Q: Which surface of the target does the binder cover?

A: The target is a DUF3253 domain-containing protein from Hyphomicrobiales. The binder, an antibody Fv, covers an acidic strand near its N-terminus, a helix face rich in small hydrophobic residues, and a neighboring loop. All structures and effects on binding here come from computer prediction, not from experiments.

Q: The target sequence is: MSENENDIEEVSDAPDPDLHQKIMQLARERGASKSLCPSEVARAIGGKDEKVWRQHMKPIRAQAVAMALAGEIEIRRKGKPVDPQDFKGVYRITLPSSNS

The starting heavy and light chains are: VH: QVQLVQSGAEVKKPGSSVKVSCKASGGDFDRYVLGWVRQAPGQGLEWVGSVFPYNGVTNYARKFQGRVTITADKSSNIAYMELTSLRFEDTAVYYCARIRFYLKLSDDTTVDLFIDVWGQGTTVTVSS VL: QSALTQPPSASGSPGQSVTISCTGTYNDGEKIYGVSWYQQHAGKVPKLMIFENNKRPSGVPDRFSGSKSGNTASLTVSGLQAEDEADYYCSSYAYKLREYVFGGGTKLTVL

The two are predicted to dock like this:
């Protein structure tokens, strides 16, 4: 696979506000007891054509990580919370399970 | 280029409160996270907390939980830090800071935080 | 508790290289990520020297370099000059705490 954006390194104020809003909208629609697959976010943006929506998967992951670092969501793998800065593979997005 | 300009020095009595302001100029205020860092005389840097003006979400260091309130006014581009129930140990220079995000878009996306712009500092002295 | 440990002082003569360490000491095996370094001259505001372990913002001389291996980050100042005399702080974000954490600082003296 070519490193199409392995060289996309950037310094930004905050990740994309439109992605932020979409993720929060969909996570709230799922409710506190259920999880959101990032491909659902991608389809909401890019439609049903996989070639179109798949291109959003990397930006969505970056946005989800930023939101999890801020405590707005949790990233889960196999039903368990993971460190947003140190995970690989498939993941799901939830609202935070408890307020402290 | 972003500049952060803070309110002037404050002298306060123990038990009172202080509210420090930080006006941002340049850039898009509601698109970056603003943090607060303090430094007691002769001591190191200490994180206080942050606000994201876009949605008002805050994060407070546990040491200050219950005593600090950080807010942002998008219409004026001013962030505020209020610290209550002041103690002598709260004597410090309080800096506002712009938090930036380092992004590397790859299969294992990296998102990390750093401070690139510091305000000039506001000295808060707590004395009887 | 997450902590970043720095030596309290470091020194070198003009022209030498000095390395300042920053070691994460996390109670639950938490790793350090994206280490930044800040220079603070006496009475001045801190200045970003390195971010994301080894990246220099514009305007920072290339004699300042950073690296990270495991939970230890390093700032190296080569070709040491008198104006490098300052306090140096490392920092990293600790996700489990939702806190930005600073090391205790290292006073660099140029002899």
């Amino acid at each position: 696979m070519s490193e199409n954006e392995n060289d996309i390194e950037e310094v930004s104020d905050a990740p994309d506000p439109d992605l932020h809003q979409k993720i929060m909208q969909l996570a709230r629609e799922r409710g506190a007891s259920k999880s959101l697959c990032p491909s659902e976010v991608a389809r909401a943006i890019g439609g049903k054509d996989e070639k179109v929506w798949r291109q959003h998967m990397k930006p969505i992951r970056a946005q989800a990580v930023a939101m999890a670092l801020a405590g707005e969501i949790e990233i889960r793998r196999k039903g368990k919370p993971v460190d947003p800065q140190d995970f690989k593979g498939v993941y799901r997005i939830t609202l935070p399970s408890s307020n402290s | 280029q972003v500049q952060l300009v803070q309110s002037g020095a404050e002298v306060k009595k123990p038990g009172s409160s202080v509210k420090v302001s930080c006006k941002a100029s340049g850039g898009d205020f509601d698109r970056y996270v603003l943090g607060w860092v303090r430094q007691a005389p002769g001591q190191g840097l200490e994180w206080v907390g942050s606000v994201f003006p876009y949605n008002g979400v805050t994060n407070y260091a546990r040491k200050f939980q219950g005593r600090v309130t950080i807010t942002a006014d998008k219409s004026s581009n001013i962030a505020y830090m209020e610290l209550t129930s002041l103690r002598f140990e709260d004597t410090a220079v309080y800096y506002c800071a712009r938090i930036r995000f380092y992004l590397k878009l790859s299969d294992d996306t990296t998102v990390d935080l750093f401070i690139d712009v510091w305000g000039q500092g506001t000295t808060v002295t707590v004395s009887s | 508790q997450s902590a970043l440990t720095q030596p309290p002082s470091a020194s070198g003569s003009p022209g030498q290289s000095v390395t300042i360490s920053c070691t994460g000491t996390y109670n639950d095996g938490e790793k350090i990520y994206g280490v930044s370094w800040y220079q603070q001259h006496a009475g001045k505001v801190p200045k970003l020297m390195i971010f994301e372990n080894n990246k220099r913002p514009s305007g920072v001389p290339d004699r300042f370099s950073g690296s990270k291996s495991g939970n230890t980050a390093s700032l190296t100042v080569s070709g040491l000059q008198a104006e490098d005399e300052a306090d140096y702080y490392c920092s990293s974000y600790a996700y489990k705490l939702r806190e930005y954490v600073f090391g205790g600082g290292t006073k660099l003296t140029v002899l």

How are they arranged?

A: Numbering each chain sequentially, heavy CDR-H3 pairs its backbone with the target's Ile8 to Ser12 strand, then crosses the helix around Ala62 to Leu69. The light chain meets Asp83 to Asp86. Each mutant is compared with the reference, the best design so far.

Q: What does heavy L105N, in CDR-H3, do?

A: The mutant is a poorer predicted binder. Leu105 packs against the target's Ile8 and shares a backbone hydrogen bond with it. Polar asparagine probably suits that hydrophobic neighbor less, though no reliable pose emerges to show it.

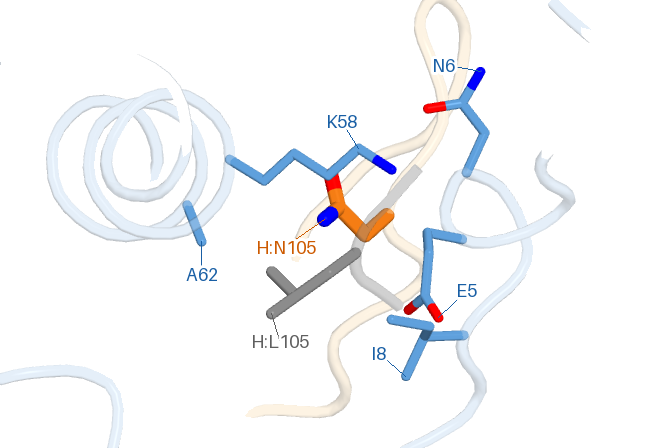
Heavy L105N near target Ile8, Lys58 and Ala62, with the old side chain gray, the new one orange and target residues blue. Dashes in these pictures mark polar contacts in a single prediction; some don't hold up in repeat predictions, and the text doesn't count them.

Q: And heavy L105M with light Y93V, in CDR-L3?

A: This too is a poorer predicted binder, with an uncertain pose. Methionine stays hydrophobic beside the target's Ile8, but valine cannot reproduce light Tyr93's side-chain hydrogen bond to the target's Leu69 backbone. Either mutation could be responsible.

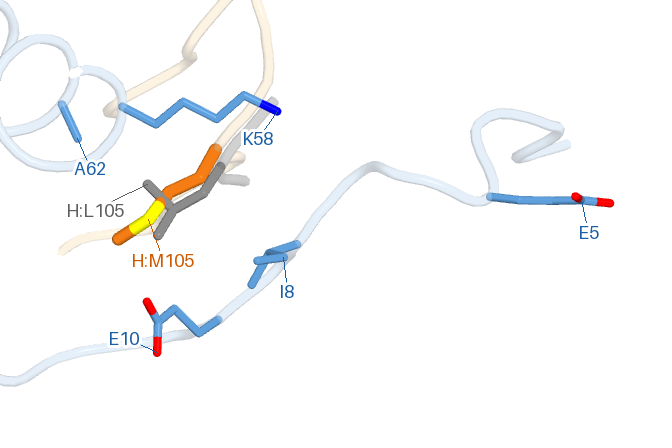
Heavy L105M near target Ile8, Glu10 and Lys58.

Q: What about heavy F101I with heavy S106D, both in CDR-H3?

A: The pair makes a poorer predicted binder. Phe101 bonds backbone to backbone with the target's Ser12 and rests on Asp13, Ala14, Pro15 and Ala66, while Ser106 only grazes Lys58. The mutant cannot be placed confidently, and the effects of new branching and new charge remain entangled.

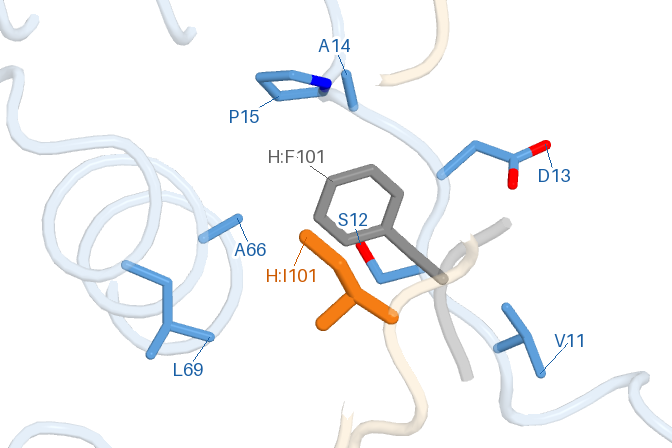
Heavy F101I near target Ser12 to Pro15, Ala66 and Leu69.

Q: How do heavy Y102T and L103A fare together?

A: They give a poorer predicted binder. On the target's strand, heavy Tyr102 packs and hydrogen-bonds with Glu9, and Leu103 packs and pairs backbones with Glu10. Shortening both plausibly removes support there, but the new pose is unreliable.

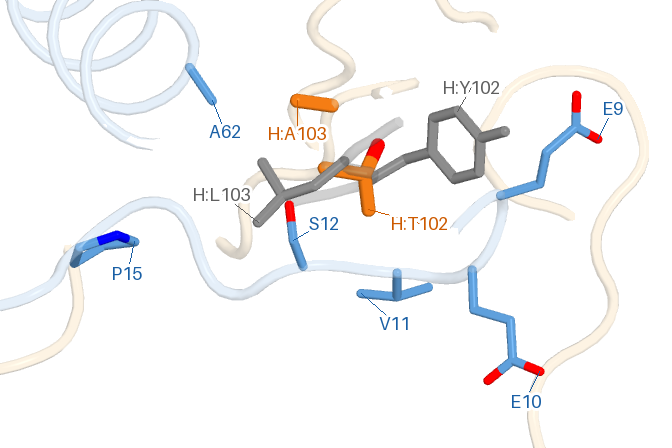
Heavy Y102T and L103A near target Glu9 to Ser12.

Q: What happens with light F51G, in the framework?

A: The result is a poorer predicted binder, without a trustworthy pose. Light Phe51 joins heavy Arg100 and Phe114 around the target's Val11. Glycine has no side chain and presumably leaves that valine less covered.

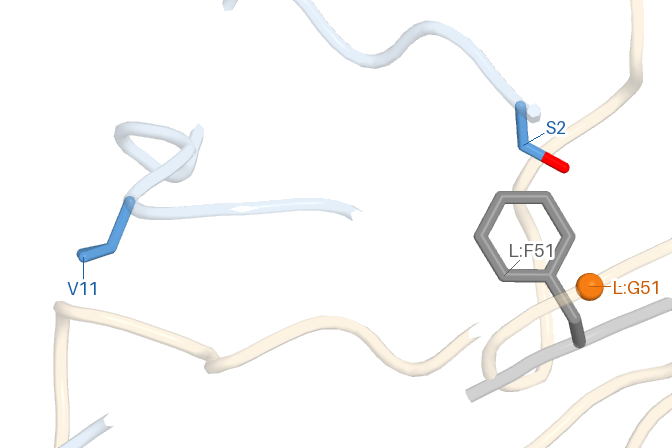
Light F51G near target Ser2 and Val11.

Q: And heavy V111Q, in CDR-H3, with light Y93V?

A: It is a poorer predicted binder, so the starting design remains the reference. Heavy Val111 sits on the target's Ala62, Val65, Ala66 and Leu69, where a long polar glutamine may fit badly. However, the pose is unresolved, and light Tyr93, which holds Leu69, is also gone.

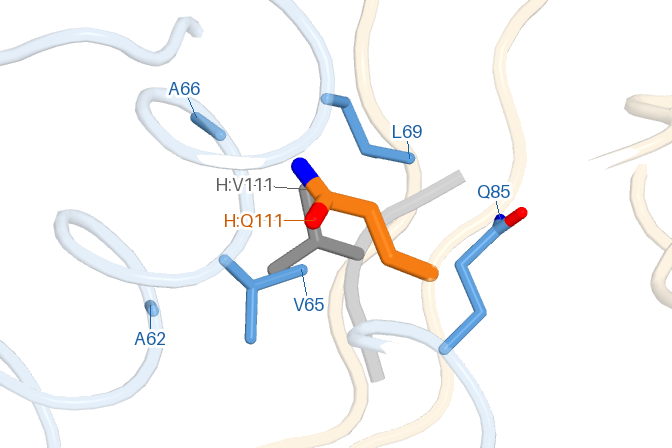
Heavy V111Q near target Ala62, Val65, Ala66 and Leu69.

Q: What does light Y95F, in CDR-L3, do?

A: It is a far better predicted binder and becomes the reference. Tyr95 lies against the target's Leu69 and Pro84, whereas Phe95 lies along Pro81, Val82, Asp83 and Pro84. Dropping a hydroxyl with no evident partner may let the ring settle on this loop. CDR-H2 shifts as well: heavy Phe52 gains the target's Pro17 and His20, heavy Tyr54 bonds to Asp18, and heavy Asn55 leaves Glu72.

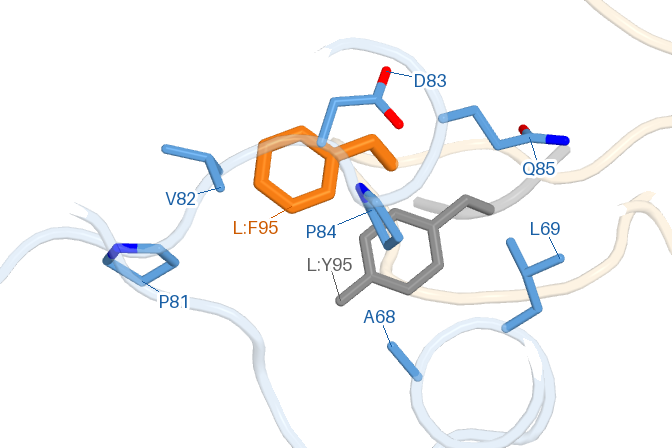
Light Y95F near target Leu69 and Pro81 to Gln85.

Q: With that carried forward, what about heavy L103I?

A: A much poorer predicted binder results. Ile103 keeps the backbone bond to the target's Glu10 but loses leucine's packing on it, and CDR-H2 gives up contacts with Pro17, Asp18 and Gln21. Isoleucine branches closer to the backbone, which may spoil the fit despite its equal size.

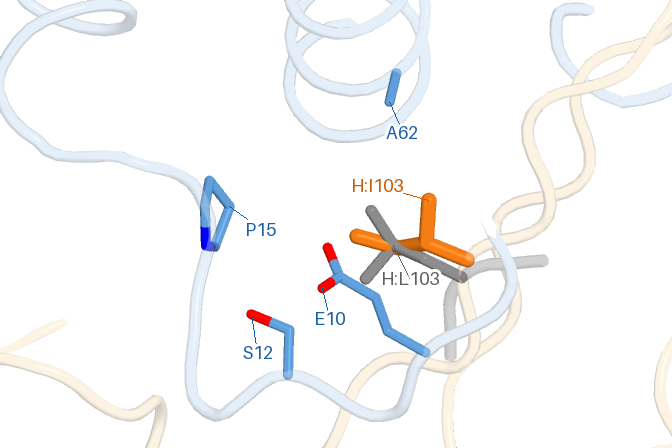
Heavy L103I near target Glu10, Ser12 and Ala62.

Q: And heavy N55Y, in CDR-H2, with light F95D?

A: That mutant is a far poorer predicted binder. In the reference, heavy Asn55 hydrogen-bonds to the target's His20 and Gln21, and light Phe95 covers Pro81 to Pro84. Aspartate replaces the ring with negative charge near the target's Asp83, a plausible penalty, though there is no dependable pose and neither mutation is isolated.

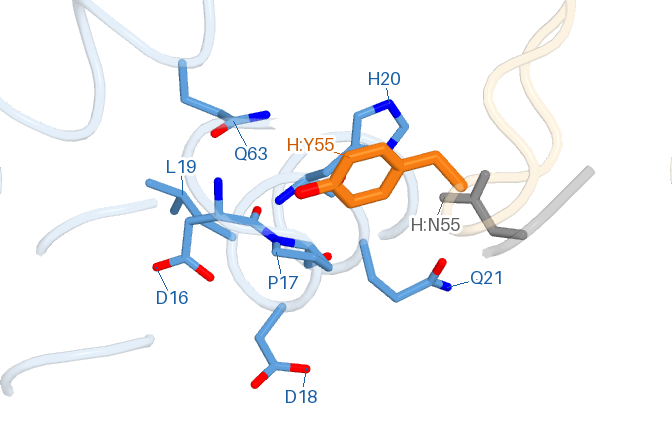
Heavy N55Y overlaid on the reference pose, near target Pro17, His20 and Gln21.

Q: What if heavy N55Y comes with heavy V111A?

A: This combination is a better predicted binder and takes over as the reference. Tyr55 trades asparagine's hydrogen bonds for packing on the target's Pro17 and His20. Ala111 gives up valine's helix contacts and bonds backbone to backbone with Gln85, while heavy Phe101 now reaches Leu69. Neither mutation can take sole credit, but tolerance of Tyr55 here suggests light F95D was the previous mutant's problem.

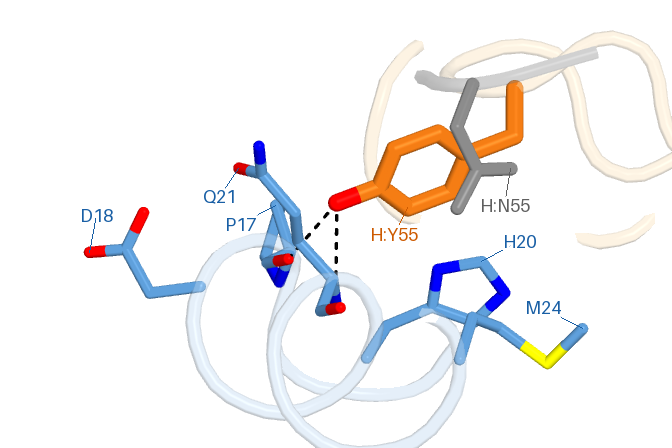
Heavy N55Y near target Pro17, His20, Gln21 and Met24.

Q: Keeping both, what does heavy F114N do, late in CDR-H3?

A: It yields a much poorer predicted binder, with no convincing pose. Phe114 packs on the target's Val11, and a small polar amide is probably inadequate cover. This echoes light F51G, which removes another ring from the same valine.

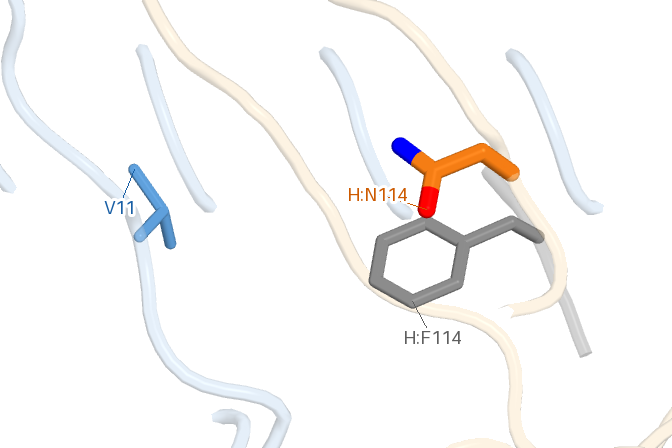
Heavy F114N near target Val11.

Q: How about heavy T109R, in CDR-H3, with light S92T, in CDR-L3?

A: Together they are a far poorer predicted binder. Heavy Thr109 hydrogen-bonds to the target's Arg61, and both packs and pairs backbones with Phe87. Arg109 loses all this and merely brushes Gln85, perhaps because it is bulky and repelled by Arg61. Light Thr92 loses serine's faint touch on Gln85, and its share of the effect is unknown.

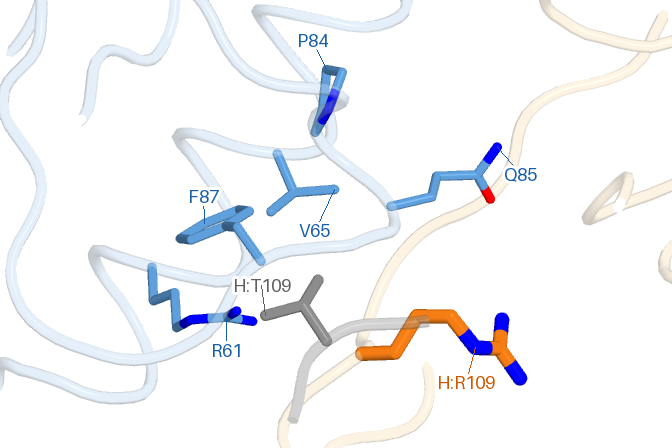
Heavy T109R near target Arg61, Gln85 and Phe87.

Q: What happens with heavy F101L?

A: The mutant is a better predicted binder, and the reference now includes it. Leu101 keeps the backbone bond to the target's Ser12 and the packing on Ala66, but releases Asp13 and Leu69. Meanwhile heavy Leu103 gains Val65, light Phe95 gains Ala68, and light Lys31 forms a salt bridge with Asp86. The smaller side chain may let its neighbors sit closer. Isoleucine appears here only alongside S106D, so it cannot be compared directly.

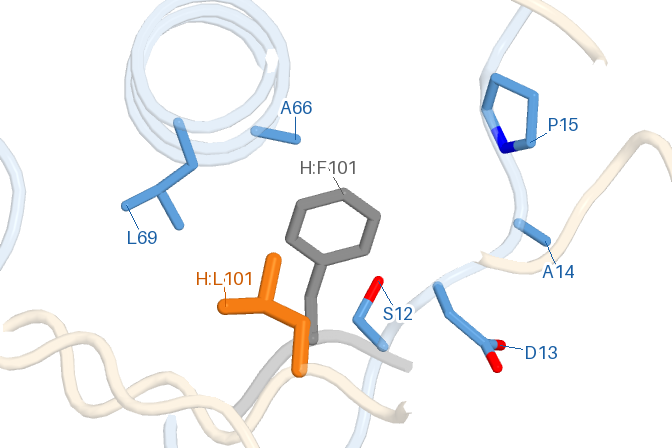
Heavy F101L near target Ser12, Asp13, Ala66 and Leu69.

Q: And heavy L103I on this background?

A: Again it is a poorer predicted binder, by a smaller margin than before. Ile103 retains the bond to the target's Glu10 and the packing on Ala62 and Val65, but loses Ser12. The salt bridge from light Lys31 to Asp86 also goes. Leucine's shape seems preferable in both backgrounds.

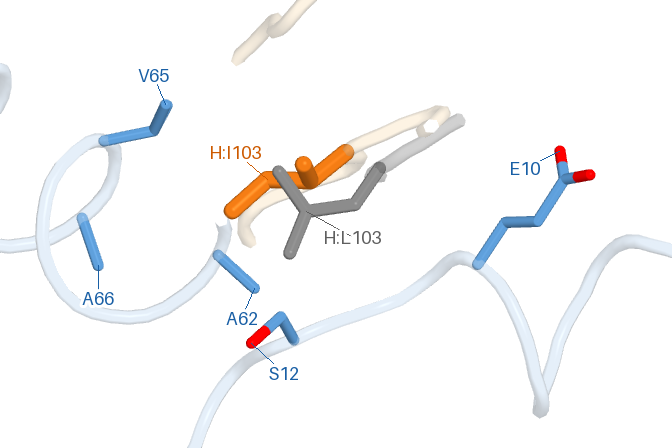
Heavy L103I near target Glu10, Ser12, Ala62 and Val65.

Q: What does heavy Y102V do?

A: It makes a much poorer predicted binder. Tyr102 packs against and hydrogen-bonds to the target's Glu9, whereas valine, short and lacking a hydroxyl, touches Glu10 instead. Contacts reshuffle elsewhere too, including loss of heavy Tyr54's bond to His20. Tyrosine's reach likely matters, consistent with the earlier mutant carrying Y102T.

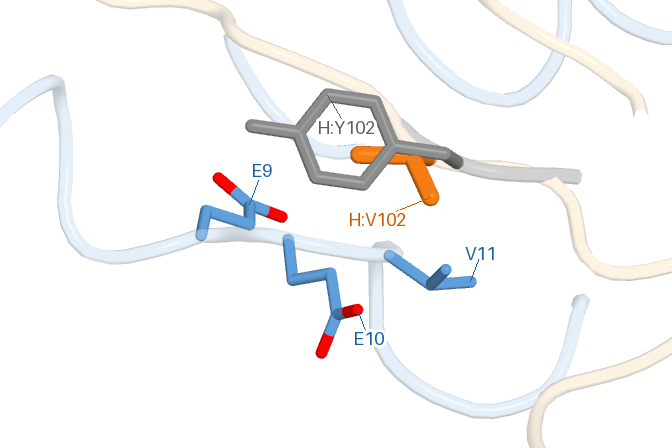
Heavy Y102V near target Glu9, Glu10 and Val11.

Q: And heavy K104N, also in CDR-H3?

A: That is a far poorer predicted binder. Lys104 lies against the target's Glu9, while Asn104 makes no lasting contact. Heavy Leu101 also loses its backbone bond to Ser12, and heavy Arg31 leaves Pro15. Lysine's length and positive charge probably suit this acidic strand, even without a distinct salt bridge.

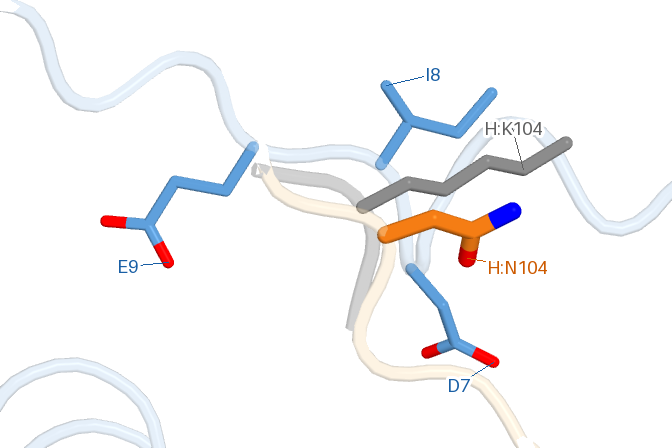
Heavy K104N near target Asp7, Ile8 and Glu9.

Q: Which design comes out best overall?

A: The one carrying light Y95F with heavy N55Y, V111A and F101L. It is a far better predicted binder than the start, and its modelled interface is confident.

Its sequence is: VH: QVQLVQSGAEVKKPGSSVKVSCKASGGDFDRYVLGWVRQAPGQGLEWVGSVFPYYGVTNYARKFQGRVTITADKSSNIAYMELTSLRFEDTAVYYCARIRLYLKLSDDTTADLFIDVWGQGTTVTVSS VL: QSALTQPPSASGSPGQSVTISCTGTYNDGEKIYGVSWYQQHAGKVPKLMIFENNKRPSGVPDRFSGSKSGNTASLTVSGLQAEDEADYYCSSYAFKLREYVFGGGTKLTVL

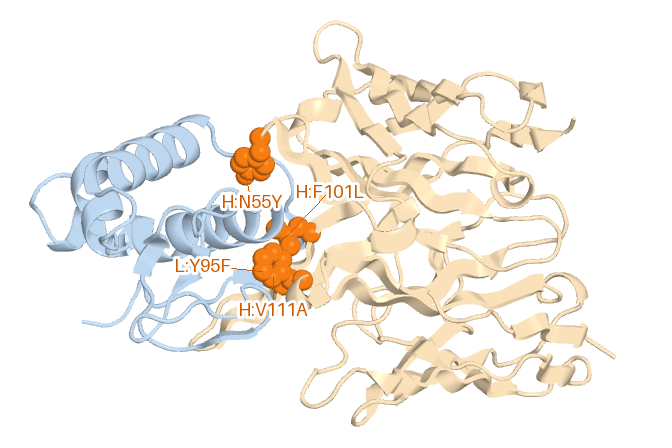
The final complex, with the target pale blue, the binder pale orange and side chains that differ from the start as orange spheres.

Q: What does this target want from a binder?

A: The predictions favor backbone pairing between heavy CDR-H3 and the target's Ile8, Glu10 and Ser12, supported by leucines at heavy 101, 103 and 105 that also reach the helix. The target's Glu9 suits heavy Tyr102 and Lys104, and its Val11 suits aromatic cover from heavy Phe114 and light Phe51.

On the other side, they favor light Phe95 against the target's Ala68, Leu69 and Pro84, with small residues, heavy Thr109 and Ala111, pairing backbones with Phe87 and Gln85. Heavy Tyr55 fits against the target's His20 and Met67, though its benefit is only seen together with Ala111.

They disfavor removing the rings around the target's Val11, shortening heavy 102 or 104, and placing isoleucine at heavy 103 or asparagine at heavy 105. Arginine at heavy 109, glutamine at heavy 111, valine at light 93 and aspartate at light 95 also look worth avoiding, although that evidence comes only from paired mutations.